Mutating a minibinder against molybdopterin synthase

The starting design is a helical, 72-residue minibinder, and its target is the catalytic subunit of molybdopterin synthase from Balneolaceae.

Target sequence: MKNNESIFIDVQQETLNLQKASDFVNHPEAGAVNLFVGTTRNHHDGKRVIELYYDCYREMAIKELRKIAEKMLEKHDLKRIWITHRTGLVPIGEASIILAVSSAHRKNAFEATAEAMELIKKEVPIWKKERFGDETVWKEEKLIENDGEGKGEK

Starting design: SNAMLGMSDEELKEVVENDPEKVFDLYSQFLKEGRMTARVYQLFPELFQAMKKGDDKEAVRVLKQLLAIFAQ

Predicted starting complex, target first:
């Protein structure tokens, strides 16, 4: 439900803070910290992307992110996990998501990071709308939950 | 099963206004059962947008489509 010493979750319009994520997951018993930063690319499907807009029902997104964080903490024996997702307009090159994990050993951190990102893309109800230079209306119809996973189209 | 199956339009209106947790539970059920098809993925954003706007008529309309799919 709420953040604690091991789990930090937020969904926010403000710029995400990588240093705070890194500081949060530091732990005296952790020998590994892994950080994933999802950033905005300047093209998609051969078209130039000008900007991204992320939309969600905030309470539900936080709930689903927390479920994933709790699962990763337990399954991969993590010390701490941080997940923040940005909403609203995200300029090119700025972070849309920061995921940070810490664990005693690097294998746990690597595996948890990969699995968490797969689950976030599949299960968290945050939708991406892309603005293209010449097709604003078309870009809004391409808002789907397959941010780099490729499973949202069936 | 889902608690909203068989609800009237008025009961569904109360859900979208006052008990969005039932909608969240439906979303989770589609995920858990592996039933997040392309159509379901399109409908949930429409539902959440209608709920955020307070457009109860549109929210109930979309929710009924999701429930009909879920009942299949």
């Amino acid at each position: 439900m709420k953040n604690n010493e091991s789990i930090f979750i937020d969904v926010q319009q403000e710029t995400l803070n990588l240093q705070k994520a890194s500081d949060f997951v530091n732990h005296p018993e952790a020998g590994a910290v892994n950080l994933f930063v999802g950033t905005t690319r300047n093209h998609h499907d051969g078209k130039r992307v000008i900007e991204l807009y992320y939309d969600c029902y905030r309470e539900m997104a936080i709930k689903e992110l927390r479920k994933i964080a709790e699962k990763m903490l337990e399954k991969h024996d993590l010390k701490r996990i941080w997940i923040t997702h940005r909403t609203g307009l995200v300029p090119i090159g700025e972070a849309s998501i920061i995921l940070a994990v810490s664990s005693a050993h690097r294998k746990n951190a690597f595996e948890a990071t990969a699995e968490a990102m797969e689950l976030i893309k599949k299960e968290v109800p945050i939708w991406k709308k892309e603005r293209f230079g010449d097709e604003t209306v078309w870009k809004e119809e391409k808002l789907i939950e397959n941010d780099g996973e490729g499973k949202g189209e069936k | 099963s889902n608690a909203m199956l068989g609800m009237s339009d008025e009961e569904l209106k109360e859900v979208v206004e006052n008990d969005p947790e039932k909608v969240f539970d439906l979303y989770s059920q589609f995920l858990k059962e592996g039933r997040m098809t392309a159509r379901v993925y399109q409908l949930f954003p429409e539902l959440f947008q209608a709920m955020k706007k307070g457009d109860d008529k549109e929210a109930v309309r979309v929710l009924k489509q999701l429930l009909a799919i879920f009942a299949q």

The binder meets the target with two helices. On helix 2, F24, Y27 and L31 cover a patch formed by target Y57, M60, E123 and P125, while E21 pairs with target K63. On helix 3, P45 and F48 rest against target W127, and K52 reaches target D55, C56 and Y57. All the structures and binding effects in this article are computed predictions, and none has been measured.

Design 1. Does Q42N raise, lower or preserve predicted binding? Result: It preserves it. Binder position 42, on helix 3, makes no lasting target contact as either glutamine or the shorter asparagine. Nearby, binder Y41 and F44 gain packing against target W127 without any clear benefit, so the starting design stays.

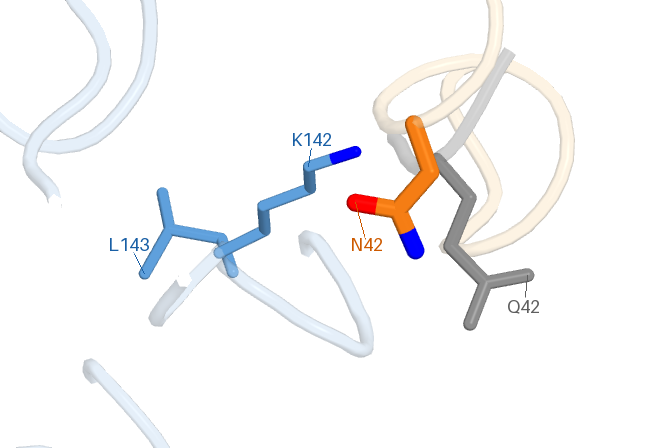
Q42N near target K142 and L143, with the old side chain in gray, the new one in orange and target residues in blue. Each close-up shows one of several predicted models, with close polar atoms joined by dashes; only those that persist from model to model count as bonds in the text.

Design 2. What does P45K do to the modelled strength of the complex? Result: It strengthens it. The lysine keeps proline's packing against target W127 and adds a salt bridge to target E140. The binder also moves, bringing its F24 against target K63. The gain could come from these contacts or from relieving helix 3 of a proline, which lacks the backbone hydrogen bond donor that helices use. P45K is carried forward.

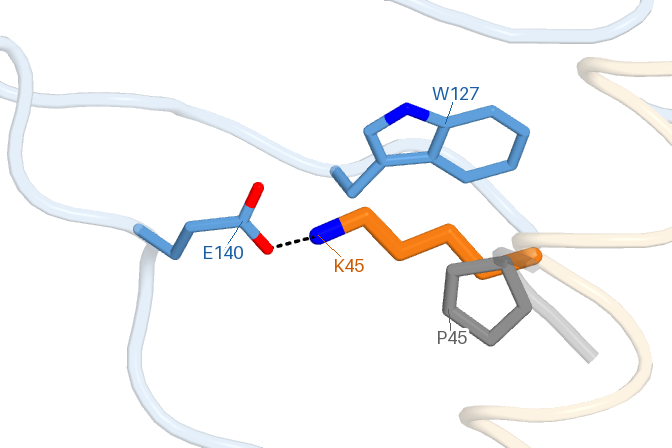
P45K beside target W127 and E140.

Design 3. How does K52Y affect the predicted bound state? Result: The bound state is destabilised. On helix 3, binder K52 forms a salt bridge with target D55, donates a hydrogen bond to the backbone of target C56 and lies against target Y57. Tyrosine keeps only the packing, so the lost polar contacts probably account for the drop. K52 stays.

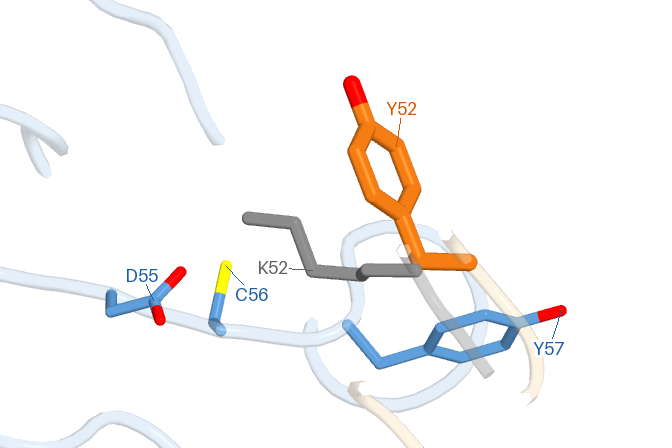
K52Y with target D55, C56 and Y57.

Design 4. Suppose Y41W is introduced: is binding predicted to drop? Result: No, it is predicted to rise. In the best design so far, Y41 on helix 3 touches target P125 and I144. Tryptophan lies against target P125, W127 and K151, and its broader ring may fit this surface better than tyrosine does. Y41W is kept.

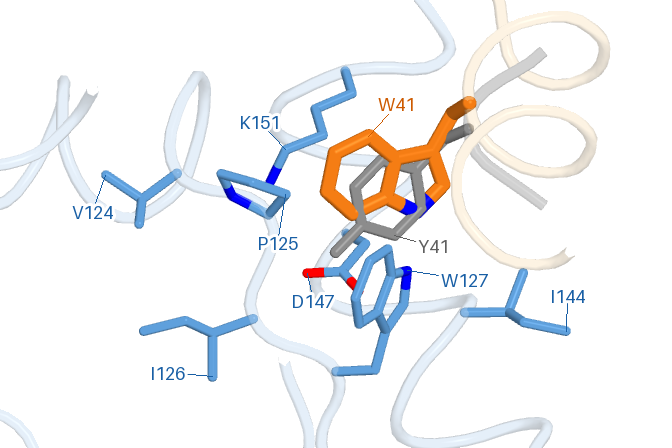
Y41W among target residues including P125, W127, I144 and K151.

Design 5. Relative to the best design so far, is the variant with S28D, A38P and Q42N predicted to bind more tightly or more loosely? Result: More tightly. On helix 2, serine's hydrogen bonds to target E64 and K67 give way to aspartate's salt bridges with target K63 and K67, though the like-charged E64 remains close. On helix 3, position 38 only grazes the target before and after, and position 42 stays out of contact. Binder Q49 gains a hydrogen bond to target D55, while binder E21 loses its bridge to target K63. The new charge pairs are a plausible cause, but the mutations arrive together, and all three are kept.

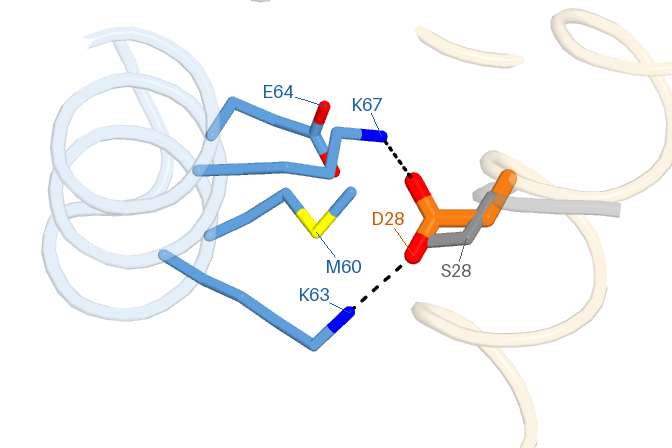
S28D with target M60, K63, E64 and K67.

Design 6. Is the K57A variant expected to bind less well than the best design so far? Result: No, just as well. Binder position 57 sits on helix 4, where neither lysine nor alanine holds a contact with the target. The mutation is not kept.

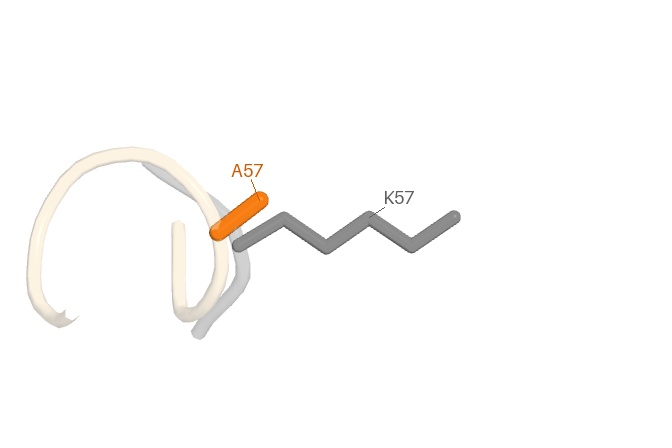
K57A on the binder, with no target residue near enough to draw.

Design 7. Does K52W raise, lower or preserve computed binding? Result: It lowers it sharply. Tryptophan gives up all of lysine's contacts with target D55, C56 and Y57, and a restored bridge from binder E21 to target K63 does not compensate. A bulky, neutral ring seems a poor substitute for a flexible chain with a charged tip. K52 stays.

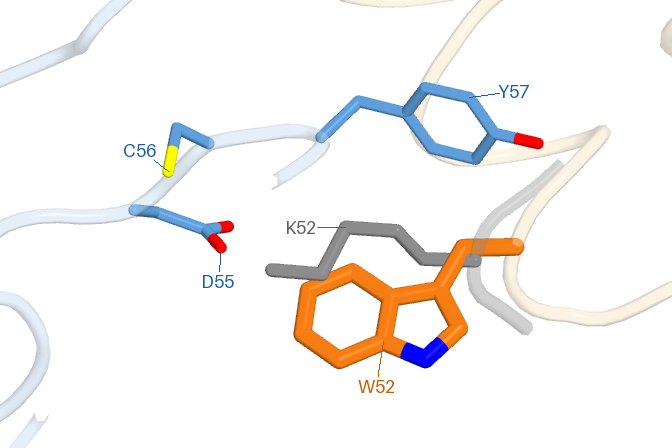
K52W beside target D55, C56 and Y57.

Design 8. What does W41A do to the predicted strength of the complex? Result: Nothing notable. Binder W41 by now touches target P125, W127, L143 and I144. Alanine loses all of this, and the binder settles into a different position. The contacts do not explain why that costs so little, but the large ring appears dispensable. The best design so far keeps W41.

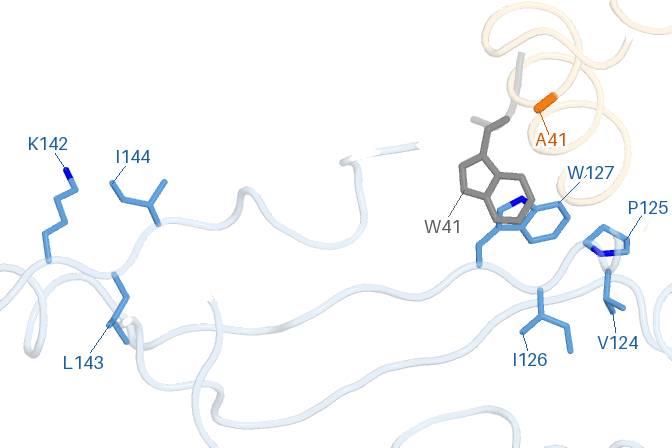
W41A with nearby target residues including P125, W127, L143 and I144.

Design 9. How would you describe the effect of L31Y on the modelled bound state? Result: It is strongly destabilised. On helix 2, leucine rests against target E123, and tyrosine reaches target K122 as well. However, binder W41 and F48 both lose their packing on target W127, and binder Y27 comes away from target E64. The larger side chain may disturb the fit across the interface. L31 stays.

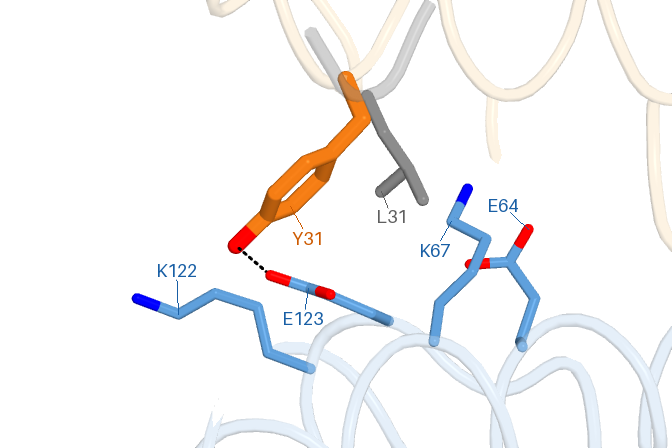
L31Y with target E64, K67, K122 and E123.

Design 10. If Q49E is introduced, is binding predicted to drop? Result: No, it is predicted to rise. This helix 3 residue trades a hydrogen bond to target D55 for a hydrogen bond and packing with target W127, and binder K52 gains packing on target C56. A carboxylate is a good acceptor for tryptophan's ring NH, which may outweigh repulsion from nearby target E140. Q49E is carried forward.

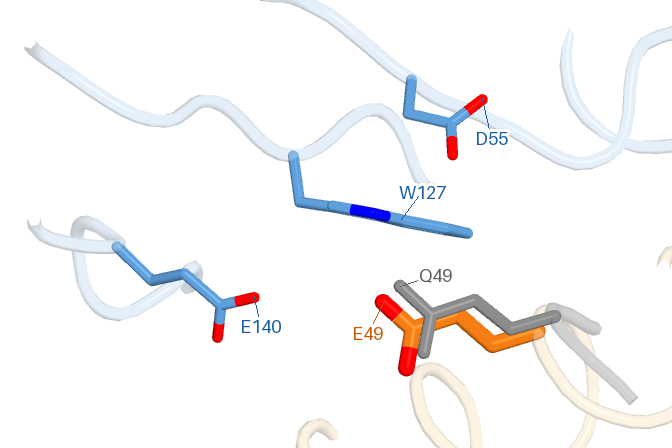
Q49E with target D55, W127 and E140.

Design 11. Compared with the best design so far, is the K45V variant a tighter or a looser binder? Result: Neither, as predicted affinity is about the same. Valine still sits against target W127 but cannot form the salt bridge to target E140. This suggests that the bridge matters little, and that P45K may have helped mostly by removing proline. K45V is not kept.

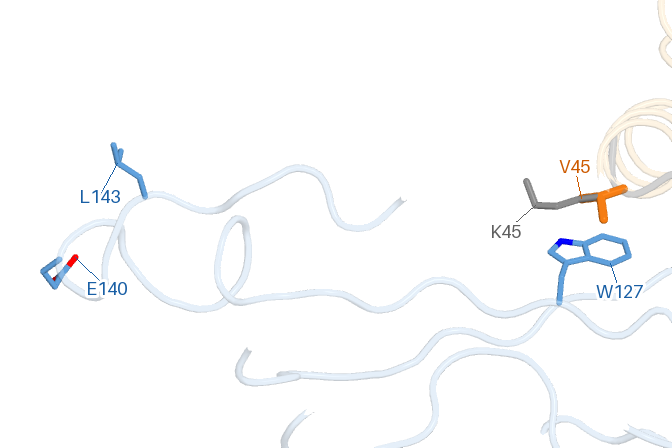
K45V near target W127, E140 and L143.

Design 12. Is the M51Y variant predicted to bind less well than the best design so far? Result: Yes, much less well. Both side chains reach from helix 3 to target Y57. With tyrosine, though, binder E49 loses its hold on target W127 and binder K52 its packing on target C56. A rigid ring may be harder to accommodate here than flexible methionine. M51 stays.

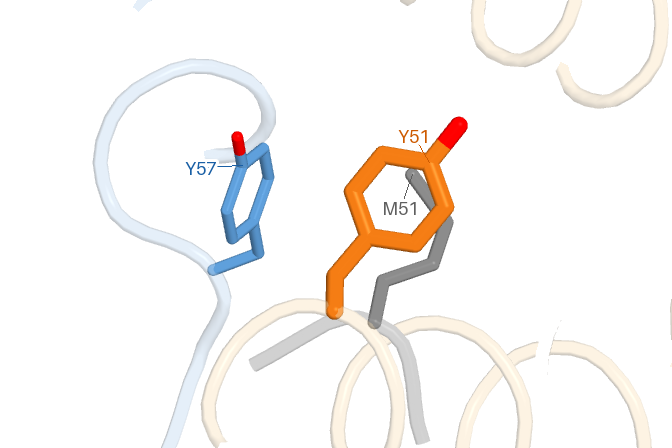
M51Y next to target Y57.

Design 13. Do F48Y, E49V and K52P together raise, lower or preserve predicted binding? Result: They lower it greatly. The binder shifts, although Y48 keeps phenylalanine's partners, target Y57, M60, P125 and W127. Binder V49 loses glutamate's contacts with target W127, and P52 retains only the packing on target Y57. Lost polar contacts and a proline in helix 3 are likely contributors, but their effects cannot be separated. None of the three is kept.

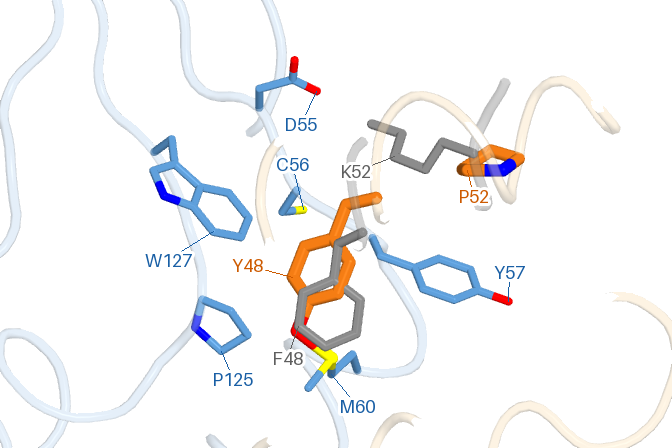
F48Y and K52P with target D55, C56, Y57, M60, P125 and W127.

Design 14. What do L31F, F48V and K52Y do to the computed strength of the complex? Result: They weaken it severely. The variant cannot be placed reliably on the target, so what becomes of the old contacts is unknown. K52Y is already unfavourable alone in design 3, but that does not reveal what the other two mutations contribute. The set is dropped.

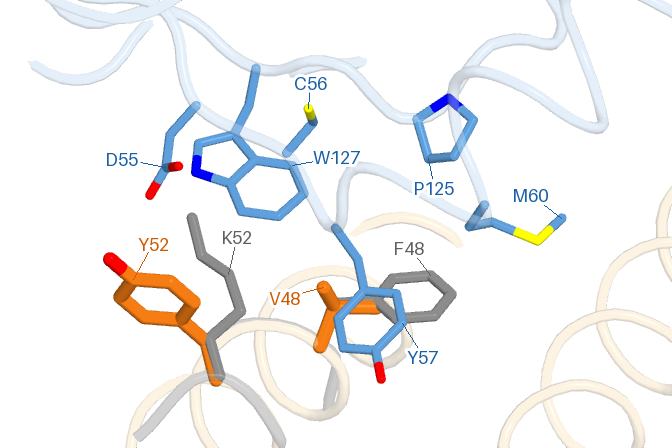
K52Y and F48V, with the variant laid onto the earlier design's pose, near target D55, C56, Y57, M60, P125 and W127.

Design 15. What is the impact of L31S on the predicted bound state? Result: It is destabilised. Serine only brushes target E123, where leucine packs, and the binder changes position. Taken with L31Y, this suggests that the site suits a medium-sized hydrophobic side chain, perhaps lying along the carbon stem of the glutamate. L31 stays.

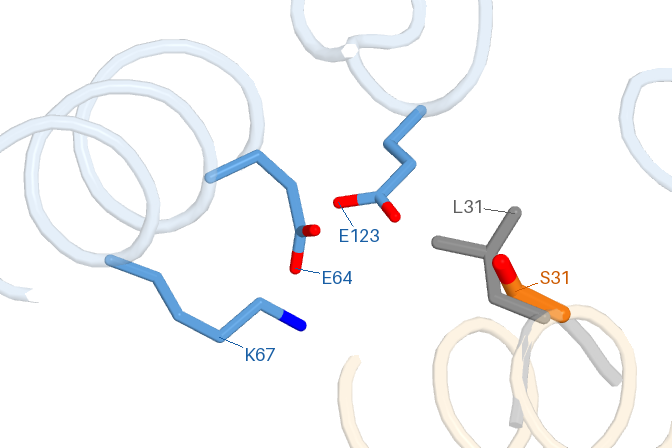
L31S with target E64, K67 and E123.

Design 16. Suppose G34T, F48I and K52L are introduced together: is binding predicted to drop? Result: Yes, it is predicted to drop. Binder position 34, in a loop, stays out of contact. I48 keeps most of phenylalanine's partners but loses target P125, and L52 merely skims target D55, C56 and Y57. The binder moves, its P20 meeting target Y57 and its D25 pairing with target K63, while its E49 leaves target W127. Losing lysine again looks costly, although it is not isolated here. The set is dropped.

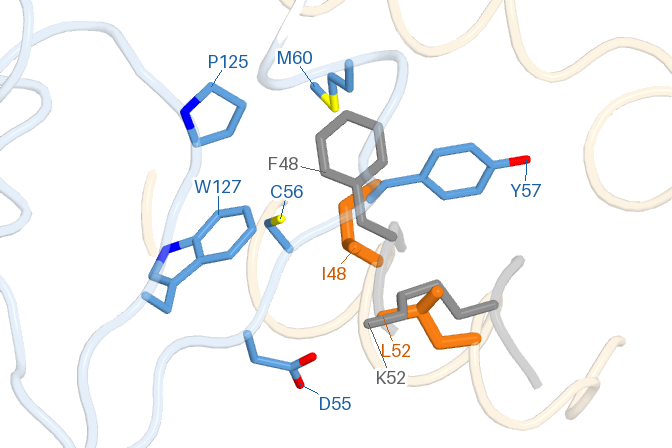
F48I and K52L with target D55, C56, Y57, M60, P125 and W127.

Design 17. Relative to the best design so far, is the variant with M36Q, K45Y and F48V expected to bind more tightly or more loosely? Result: More tightly. Binder Y45 gives up lysine's bridge to target E140 but keeps target W127, adding packing and hydrogen bonds with target D55 and K129. The smaller V48 holds target Y57 and W127 and exchanges target M60 and P125 for C56. In the loop, Q36 just reaches target K122, where methionine has no lasting contact. As the binder resettles, its E21 and D25 both pair with target K63, and its E49 leaves target W127. A larger residue at 45 may complement a smaller one at 48, though no single mutation can take the credit. All three are kept.

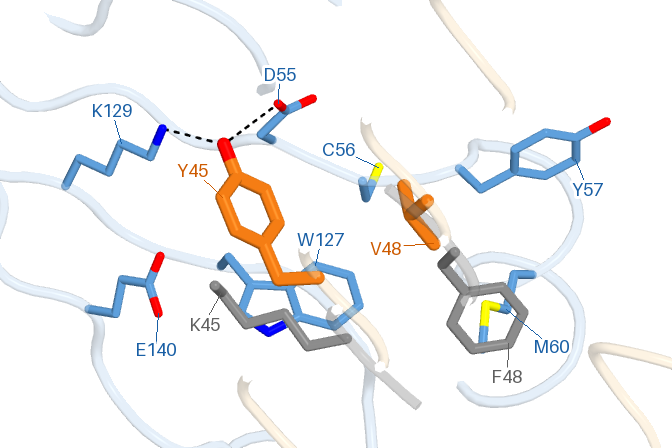
K45Y and F48V with target D55, C56, Y57, M60, W127, K129 and E140.

Design 17 is the best overall, with a confidently modelled interface and far better predicted binding than the start. It carries S28D, M36Q, A38P, Y41W, Q42N, P45Y, F48V and Q49E.

Final design: SNAMLGMSDEELKEVVENDPEKVFDLYDQFLKEGRQTPRVWNLFYELVEAMKKGDDKEAVRVLKQLLAIFAQ

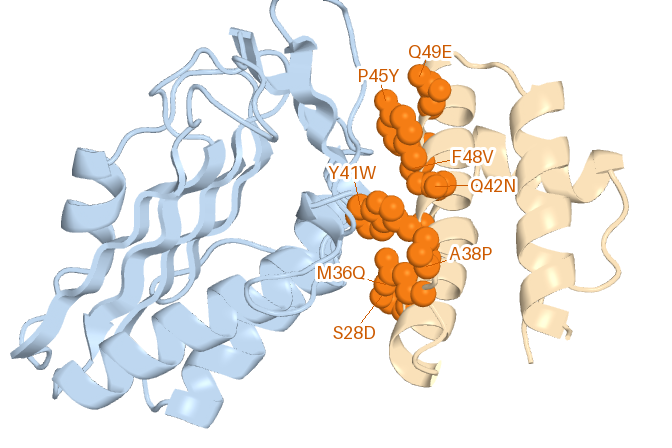
The final complex, with the target in pale blue, the binder in pale orange and side chains that differ from the start as orange spheres.

So what does this target want from a binder? The predictions most consistently favour lysine at binder position 52, where one side chain engages target D55, C56 and Y57. They also favour leucine at 31 against target E123 and methionine at 51 against target Y57. Binder F24, Y27 and F44 cover the hydrophobic surface around target M60, although none is tested by mutation. Beside them, acidic residues at binder positions 21, 25 and 28 complement target K63 and K67, with support that comes only from combined mutations.

Around target W127, the predictions allow more freedom. Binder position 45 does better with lysine than proline, accepts valine, and holds a hydrogen-bonding tyrosine in the best design, alongside valine at 48. Tryptophan beats tyrosine at 41, yet alanine does about as well as tryptophan. Glutamate beats glutamine at 49, though its contact with target W127 does not survive in the final complex.

The predictions argue against replacing K52, putting tyrosine at 31 or 51, or shrinking 31 to serine. They also favour judging a mutation across the whole interface, since a larger ring can keep its own contacts while other binder residues lose theirs.